Mutating a nanobody against an Imm51 family immunity protein

The target was an Imm51 family immunity protein from Actinomycetes.

Target sequence: MAESIQVHRVPRQGYDCTFYCGALGADAAIHHEGHEPNGYFLEGLLRYLDPDLAEAVELDSEAGMFSVFGKRRQMKKVQRLLSPYLHDGDRVTTALRAAEAENFQFDD

Starting nanobody, numbered sequentially rather than by an antibody scheme: QVQLQESGGGLVQAGGSLKLSCTASGLIDDIHEMGWFRQIARKKREFVASIYADDDTTNYLDSVKGRFIISRDDAKNTLYLQMNSLKPEDTAVYYCAAIAITLVGGKRKASLYWGQGTQVTVSS

Predicted structure:
């Protein structure tokens, strides 16, 4: 729920990265590039940045919430990859323009 | 399948204190995290504080650290927010929230639940 991605244990079930998408610092930059700053967009960003990791983890996001499950090391990598984008509009803009040039589909 | 009911809102003078409560009912065994959000008129809903059900690890919005204390009573299925040193800028509707994680057909699913909100008004 916090303003940053948290990695936490799910007792007897592994680890999660769960993040509320209500007010990201990068929201304006994401909108400006023609995307919705929601859980589906963040799953798309993960797929763009590390497609092997995105395929290996369990994705369960929705419009209001980014939600991913897996092993602790996988969740720490998800946190490390996505955290720089949540409140940095310039970094998001750079990545989105690179992805568009590659014809990548975010499914958001 | 989780119902959340807030209480304890009201009018208080600047510098005062207020304690909010949120009682959870329904399929509460799968609650992973609970928290408080607030909404000021014409603004998006803002994170305030959260607590994990398994180990009581907490997170706070920077502007409320040291003034607000989140806690819970597991026996009563109740979440609390002790708000101290209240300021006029703390005026908002406060919402209880819960994330539950369940298994559906062998696949994990996170669900986010909201209460109806309780008004807190801090007068100067």
């Amino acid at each position: 729920m916090a303003e940053s991605i948290q990695v936490h244990r799910v007792p007897r079930q592994g680890y999660d990265c769960t993040f509320y998408c209500g007010a990201l610092g990068a929201d304006a930059a994401i909108h400006h590039e023609g995307h919705e700053p929601n859980g589906y967009f963040l799953e798309g960003l993960l797929r763009y940045l590390d497609p092997d990791l995105a395929e290996a983890v369990e994705l369960d996001s929705e419009a209001g919430m980014f939600s991913v499950f897996g092993k602790r090391r996988q969740m720490k990598k998800v946190q490390r990859l996505l955290s720089p984008y949540l409140h940095d509009g310039d970094r998001v803009t750079t990545a989105l323009r690179a992805a568009e040039a590659e014809n990548f589909q975010f499914d958001d | 399948q989780v119902q959340l009911q807030e209480s304890g809102g009201g009018l208080v003078q600047a510098g005062g204190s207020l304690k909010l409560s949120c009682t959870a009912s329904g399929l509460i065994d799968d609650i992973h995290e609970m928290g408080w959000f607030r909404q000021i008129a014409r603004k998006k809903r803002e994170f305030v504080a959260s607590i994990y059900a398994d180990d009581d690890t907490t997170n706070y919005l920077d502007s409320v650290k040291g003034r607000f204390i989140i806690s819970r009573d597991d026996a009563k299925n109740t979440l609390y927010l002790q708000m101290n040193s209240l300021k006029p800028e703390d005026t908002a509707v406060y919402y209880c929230a819960a994330i539950a994680i369940t298994l559906v057909g062998g696949k994990r699913k996170a669900s986010l639940y909201w209460g109806q909100g309780t008004q807190v008004t801090v007068s100067s």

All structures and effects here were computed, and none was confirmed by experiment.

1. K107R with R108P, both in the binder's CDR3, scored far above the starting nanobody. K107 had only grazed target E58, whereas R107 formed a salt bridge with it. P108 still rested against target E58 and F69, but gave up the old arginine's salt bridge and hydrogen bonds. The charge pairing thus moved one position along, and proline may have stiffened the loop, though neither mutation was tested alone. This design became the baseline.

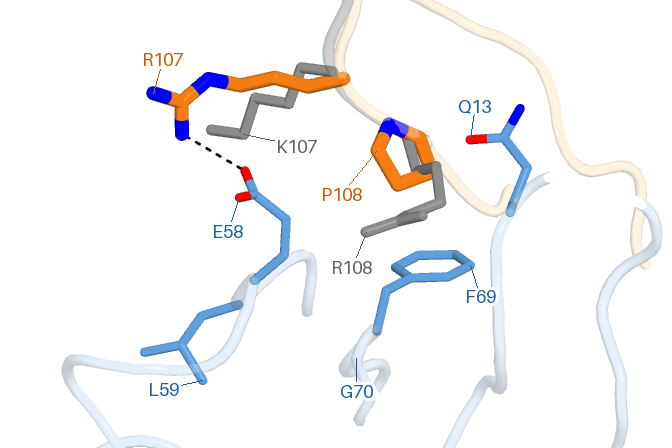
R108P and K107R, with old side chains in gray, new ones in orange, and target residues including Q13, E58 and F69 in blue. Only one of the repeated predictions is pictured each time, with dashes for its possible hydrogen bonds; the text follows the consensus of the predictions, so the two can differ.

2. D54A in CDR2 with I99T in CDR3 was computed to be strongly unfavorable, and the baseline stayed. Binder D54 had hydrogen-bonded to target H8 and paired with R9, while binder I99 had lain against target M1 and M65. Alanine cannot make those polar side-chain contacts, a possible cost, but the variant could not be placed reliably on the target.

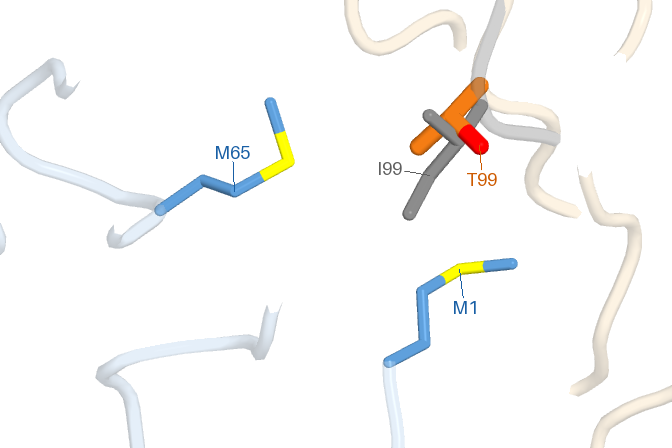
I99T beside target M1 and M65.

3. L103Q and S111R, in CDR3, scored far below the baseline and were dropped. Position 103 lost its faint touch on target Q13, while R111 gained a salt bridge with target E62. Elsewhere some contacts formed, but binder F47 and S50 came away from target E3 and M1. These mixed changes did not clearly explain the fall, and a new salt bridge was no guarantee of improvement.

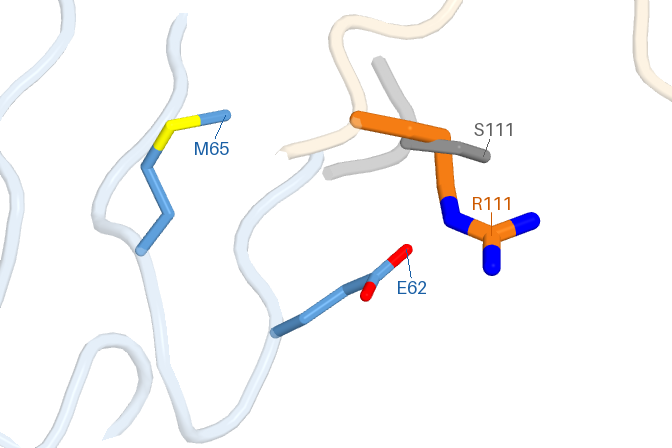
S111R near target E62 and M65.

4. With Y52G in CDR2 and P108L in CDR3, predicted affinity fell sharply, and neither was kept. Y52 had leaned on target H8, and P108 on target E58 and F69. No dependable pose emerged. Removing the aromatic ring or loosening either loop could have been responsible.

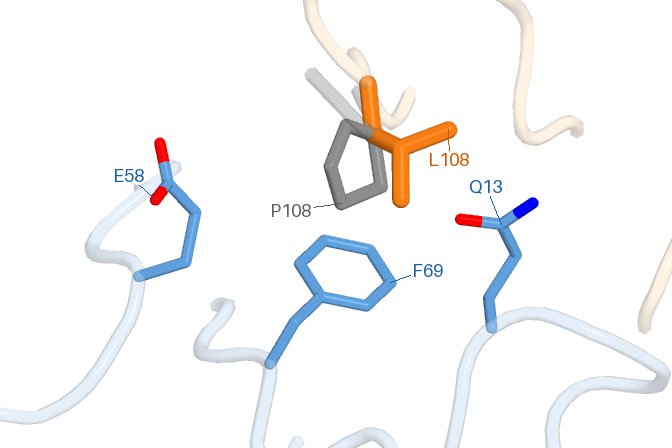
P108L laid onto the baseline pose, with target Q13, E58 and F69.

5. The CDR2 pair S50I and Y52D underperformed badly in silico and was discarded. S50 had touched target M1, and the variant's placement was uncertain. Both designs that removed Y52 had now fared poorly, hinting that its ring against target H8 mattered, although each carried a second mutation.

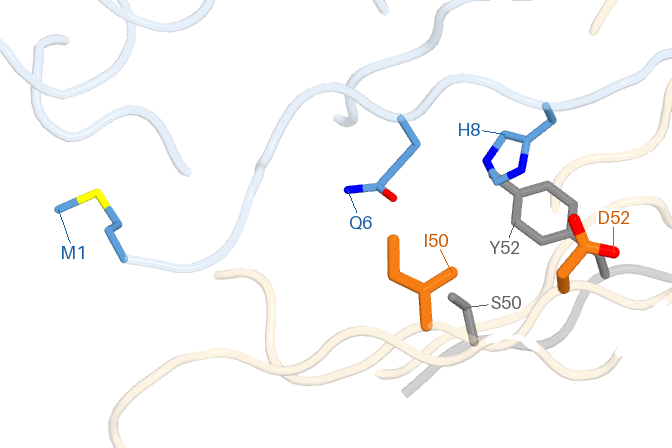
Y52D and S50I with target M1, Q6 and H8.

6. E33D in CDR1 with P108I scored far below the baseline, which stood. E33 had hydrogen-bonded to the backbone of target M1. The shorter aspartate may have lost that reach while retaining the charge, and isoleucine lacks proline's backbone constraint. Without a trustworthy pose, both explanations remained guesses.

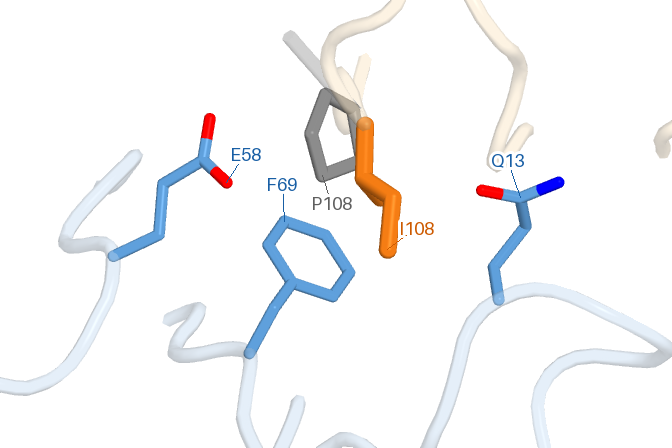
P108I alongside target Q13, E58 and F69.

7. I101Y and R107F, both in CDR3, were computed to be highly unfavorable and were left behind. I101 had sat against target V10 and F69, where tyrosine may have been too bulky. Phenylalanine could not replace the salt bridge from R107 to target E58. The new contacts could not be assigned.

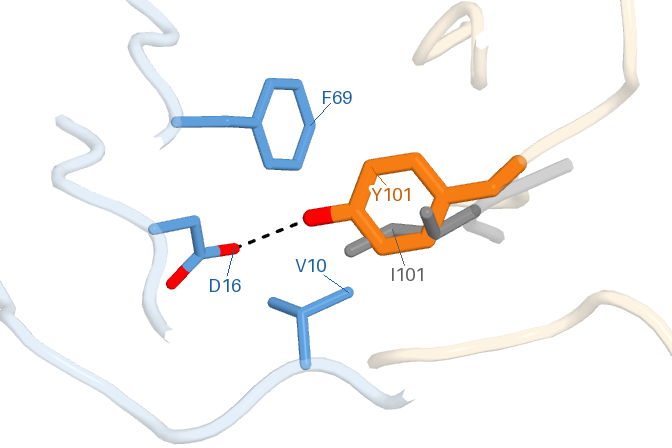
I101Y among target V10, D16 and F69.

8. E33L with I99T outperformed the baseline in silico and replaced it. The pose shifted, and both positions left target M1. L33 settled against target T18, F19 and Y20, with a backbone hydrogen bond to Y20. T99 kept contact with target M65 and hydrogen-bonded to Y20 through both backbone and side chain. Binder framework residue F47 also moved onto target Y20, G22 and A23. Tyrosine offers both a nonpolar ring and polar groups, which plausibly suited a leucine and threonine pair. I99T had also been in the unfavorable design 2, so its partner mutation evidently mattered.

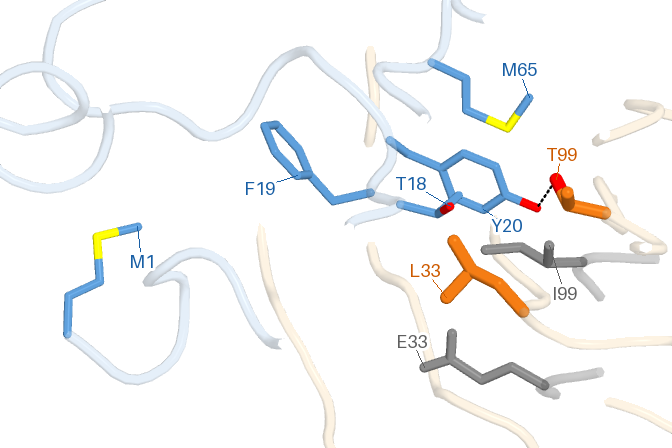
I99T and E33L with target M1, T18, F19, Y20 and M65.

9. R107D and L112R, in CDR3, sent predicted affinity steeply down and were not retained. R107 had paired with target E58, and L112 had covered target Y20 and E62. Aspartate would be expected to repel E58, and arginine may have spoiled the nonpolar fit at Y20, but the modelled complex was too uncertain to tell.

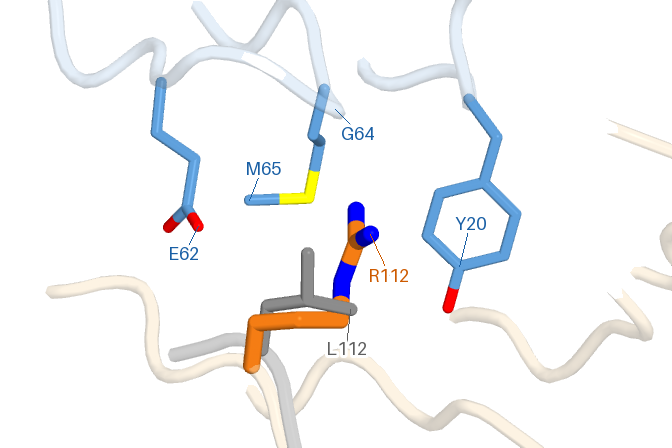
L112R overlaid on the baseline pose, near target Y20, E62 and M65.

10. L33Q and G35R, in CDR1, scored below the baseline and were set aside. G35 had scarcely reached target Y20, and R35 instead formed a salt bridge with target E3. In the shifted pose, Q33 merely brushed target T18, and binder F47 left target Y20, G22 and A23. The new charge pair apparently did not repay the packing lost around Y20.

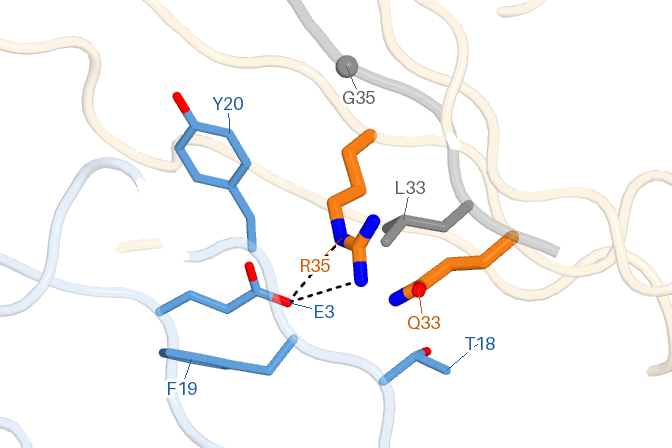
L33Q and G35R with target E3, T18, F19 and Y20.

11. S50F with T99M was computed to be very unfavorable, leaving the baseline in place. Both small residues had contacted target Y20. Larger ones may have crowded it, and methionine lacks threonine's hydrogen-bonding hydroxyl. No credible pose was available to check either idea.

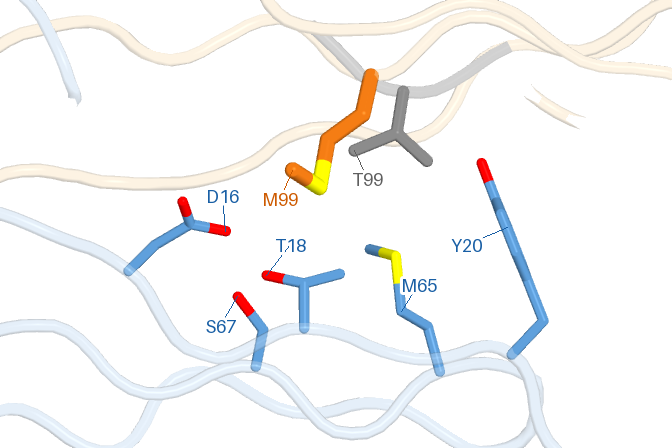
T99M amid target residues including T18, Y20 and M65.

12. T102R and P108R, in CDR3, scored about level with the baseline and were not adopted. Position 102 only skimmed target Q13, before and after. R108 kept the contact with target F69, hydrogen-bonded to the backbone of Q13 and formed a salt bridge with E58, while binder R107 lost its own bridge to E58. One arginine seemed simply to take over from the other.

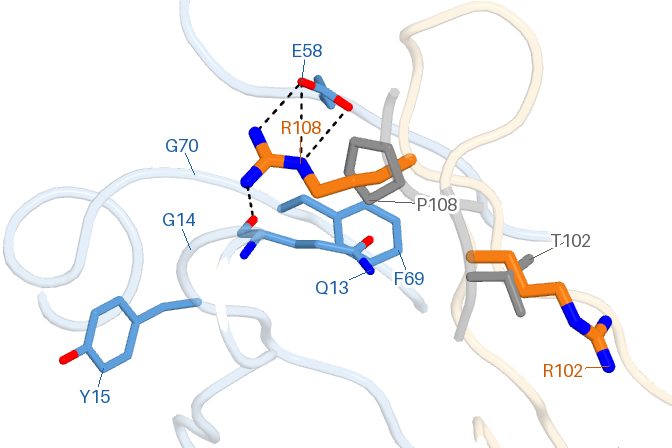
P108R and T102R near target residues including Q13, E58 and F69.

13. With K109Y and A110I in CDR3, predicted affinity dropped greatly, and the baseline held. K109 had lightly touched target D60 and F69, while A110 had rested on F69 and bonded to D60 through its backbone. A branched side chain might have prevented that close approach, though the variant's position was unresolved.

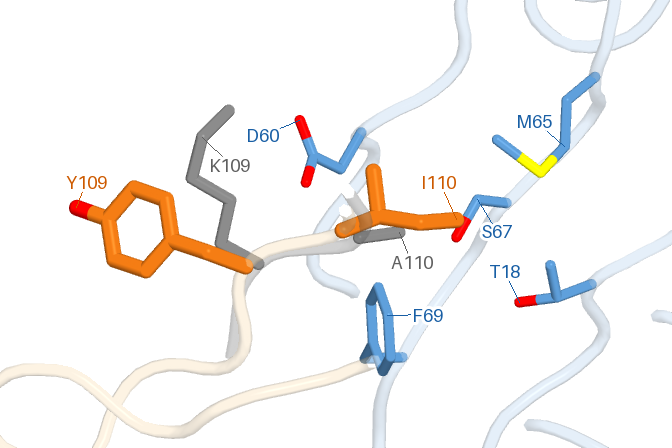
A110I and K109Y with target residues including D60, S67 and F69.

14. G35Y with K109T underperformed by a wide margin in silico and was rejected. Neither original residue had made more than a glancing contact, and no reliable pose was found, so contacts explained little. Since arginine at 35 had also been part of a losing design, room beside target Y20 may have been limited.

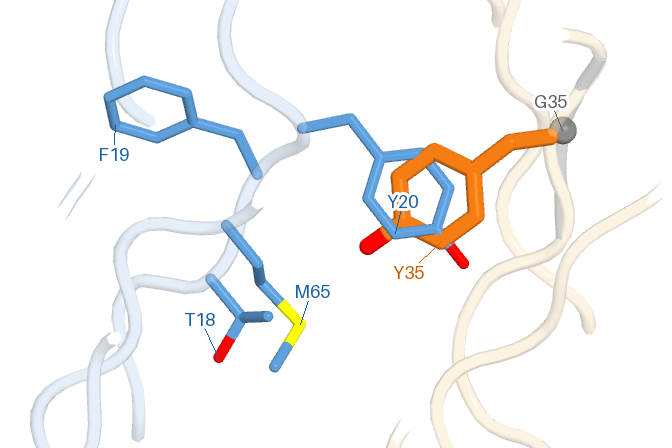
G35Y placed on the baseline pose, with target T18, F19, Y20 and M65.

15. With T57I in CDR2 and L103R in CDR3, predicted affinity rose, and both entered the baseline. I57 lay against target Q6, as threonine had. R103 kept the contact with target Q13 and added a hydrogen bond to the backbone of R12, plausibly thanks to its long reach and polar tip. Elsewhere, binder Y52 met target Q6, binder K109 paired with target D60, and binder D55 replaced D54 in bonding to target H8. The gain could not be assigned to either mutation alone.

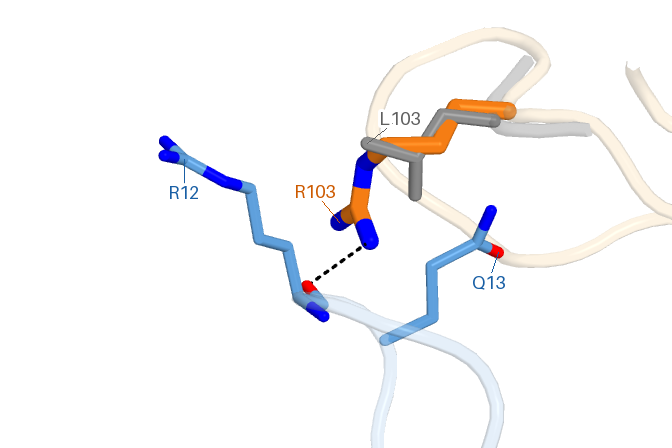
L103R beside target R12 and Q13.

16. T99V with K109Y scored far below the baseline and was not carried forward. The binder took a different pose, in which neither new residue held a consistent target contact. Valine resembles threonine in size but lacks the hydroxyl that had bonded to target Y20, and tyrosine lacks the charge that had paired with target D60. Either loss could have contributed.

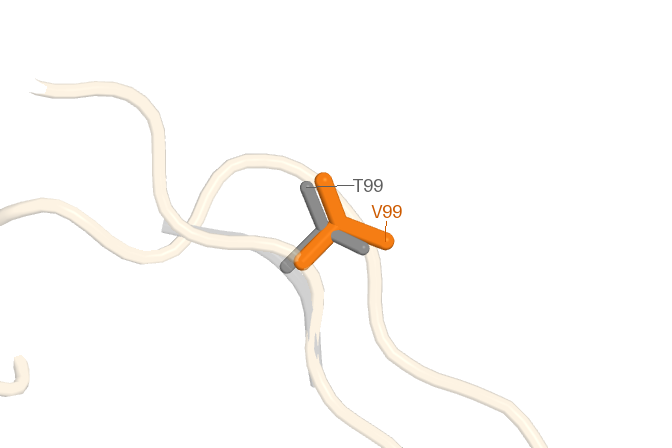
T99V with the old binder laid onto the new pose, where no target residue was near enough to draw.

The best overall was design 15, which scored far above the start and had a confidently predicted interface. It carried E33L, T57I, I99T, L103R, K107R and R108P.

Final sequence: QVQLQESGGGLVQAGGSLKLSCTASGLIDDIHLMGWFRQIARKKREFVASIYADDDITNYLDSVKGRFIISRDDAKNTLYLQMNSLKPEDTAVYYCAATAITRVGGRPKASLYWGQGTQVTVSS

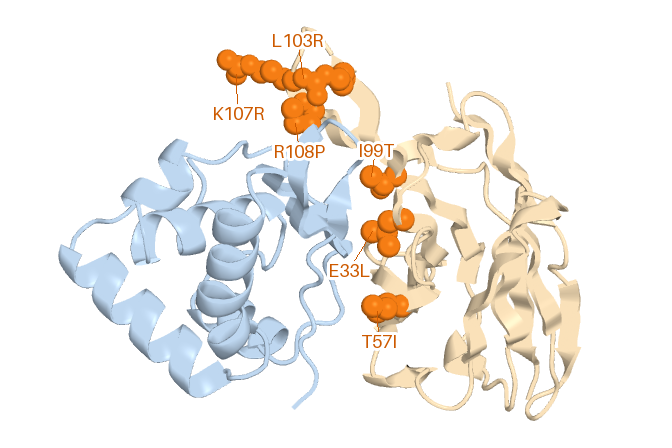
The whole final complex, with the target in pale blue, the binder in pale orange, and side chains that differ from the start as orange spheres.

The predictions favored a binder that surrounded target Y20, using nonpolar side chains at 33, 37, 47 and 112, a small hydroxyl-bearing one at 99, and little bulk at 35 and 50. Beside this core, they favored aromatic Y52 against target Q6 and H8, and compact nonpolar I101, P108 and A110 against target F69. Basic residues completed the modelled interface, with R107 and K109 facing target E58 and D60, and R103 reaching the backbone of target R12. The predictions disfavored designs that added bulk near target Y20 or F69, removed the ring at binder position 52 or the hydroxyl at 99, or gave up positive charge at 107 or 109. Because mutations always came in pairs, these preferences for single positions remained inferences.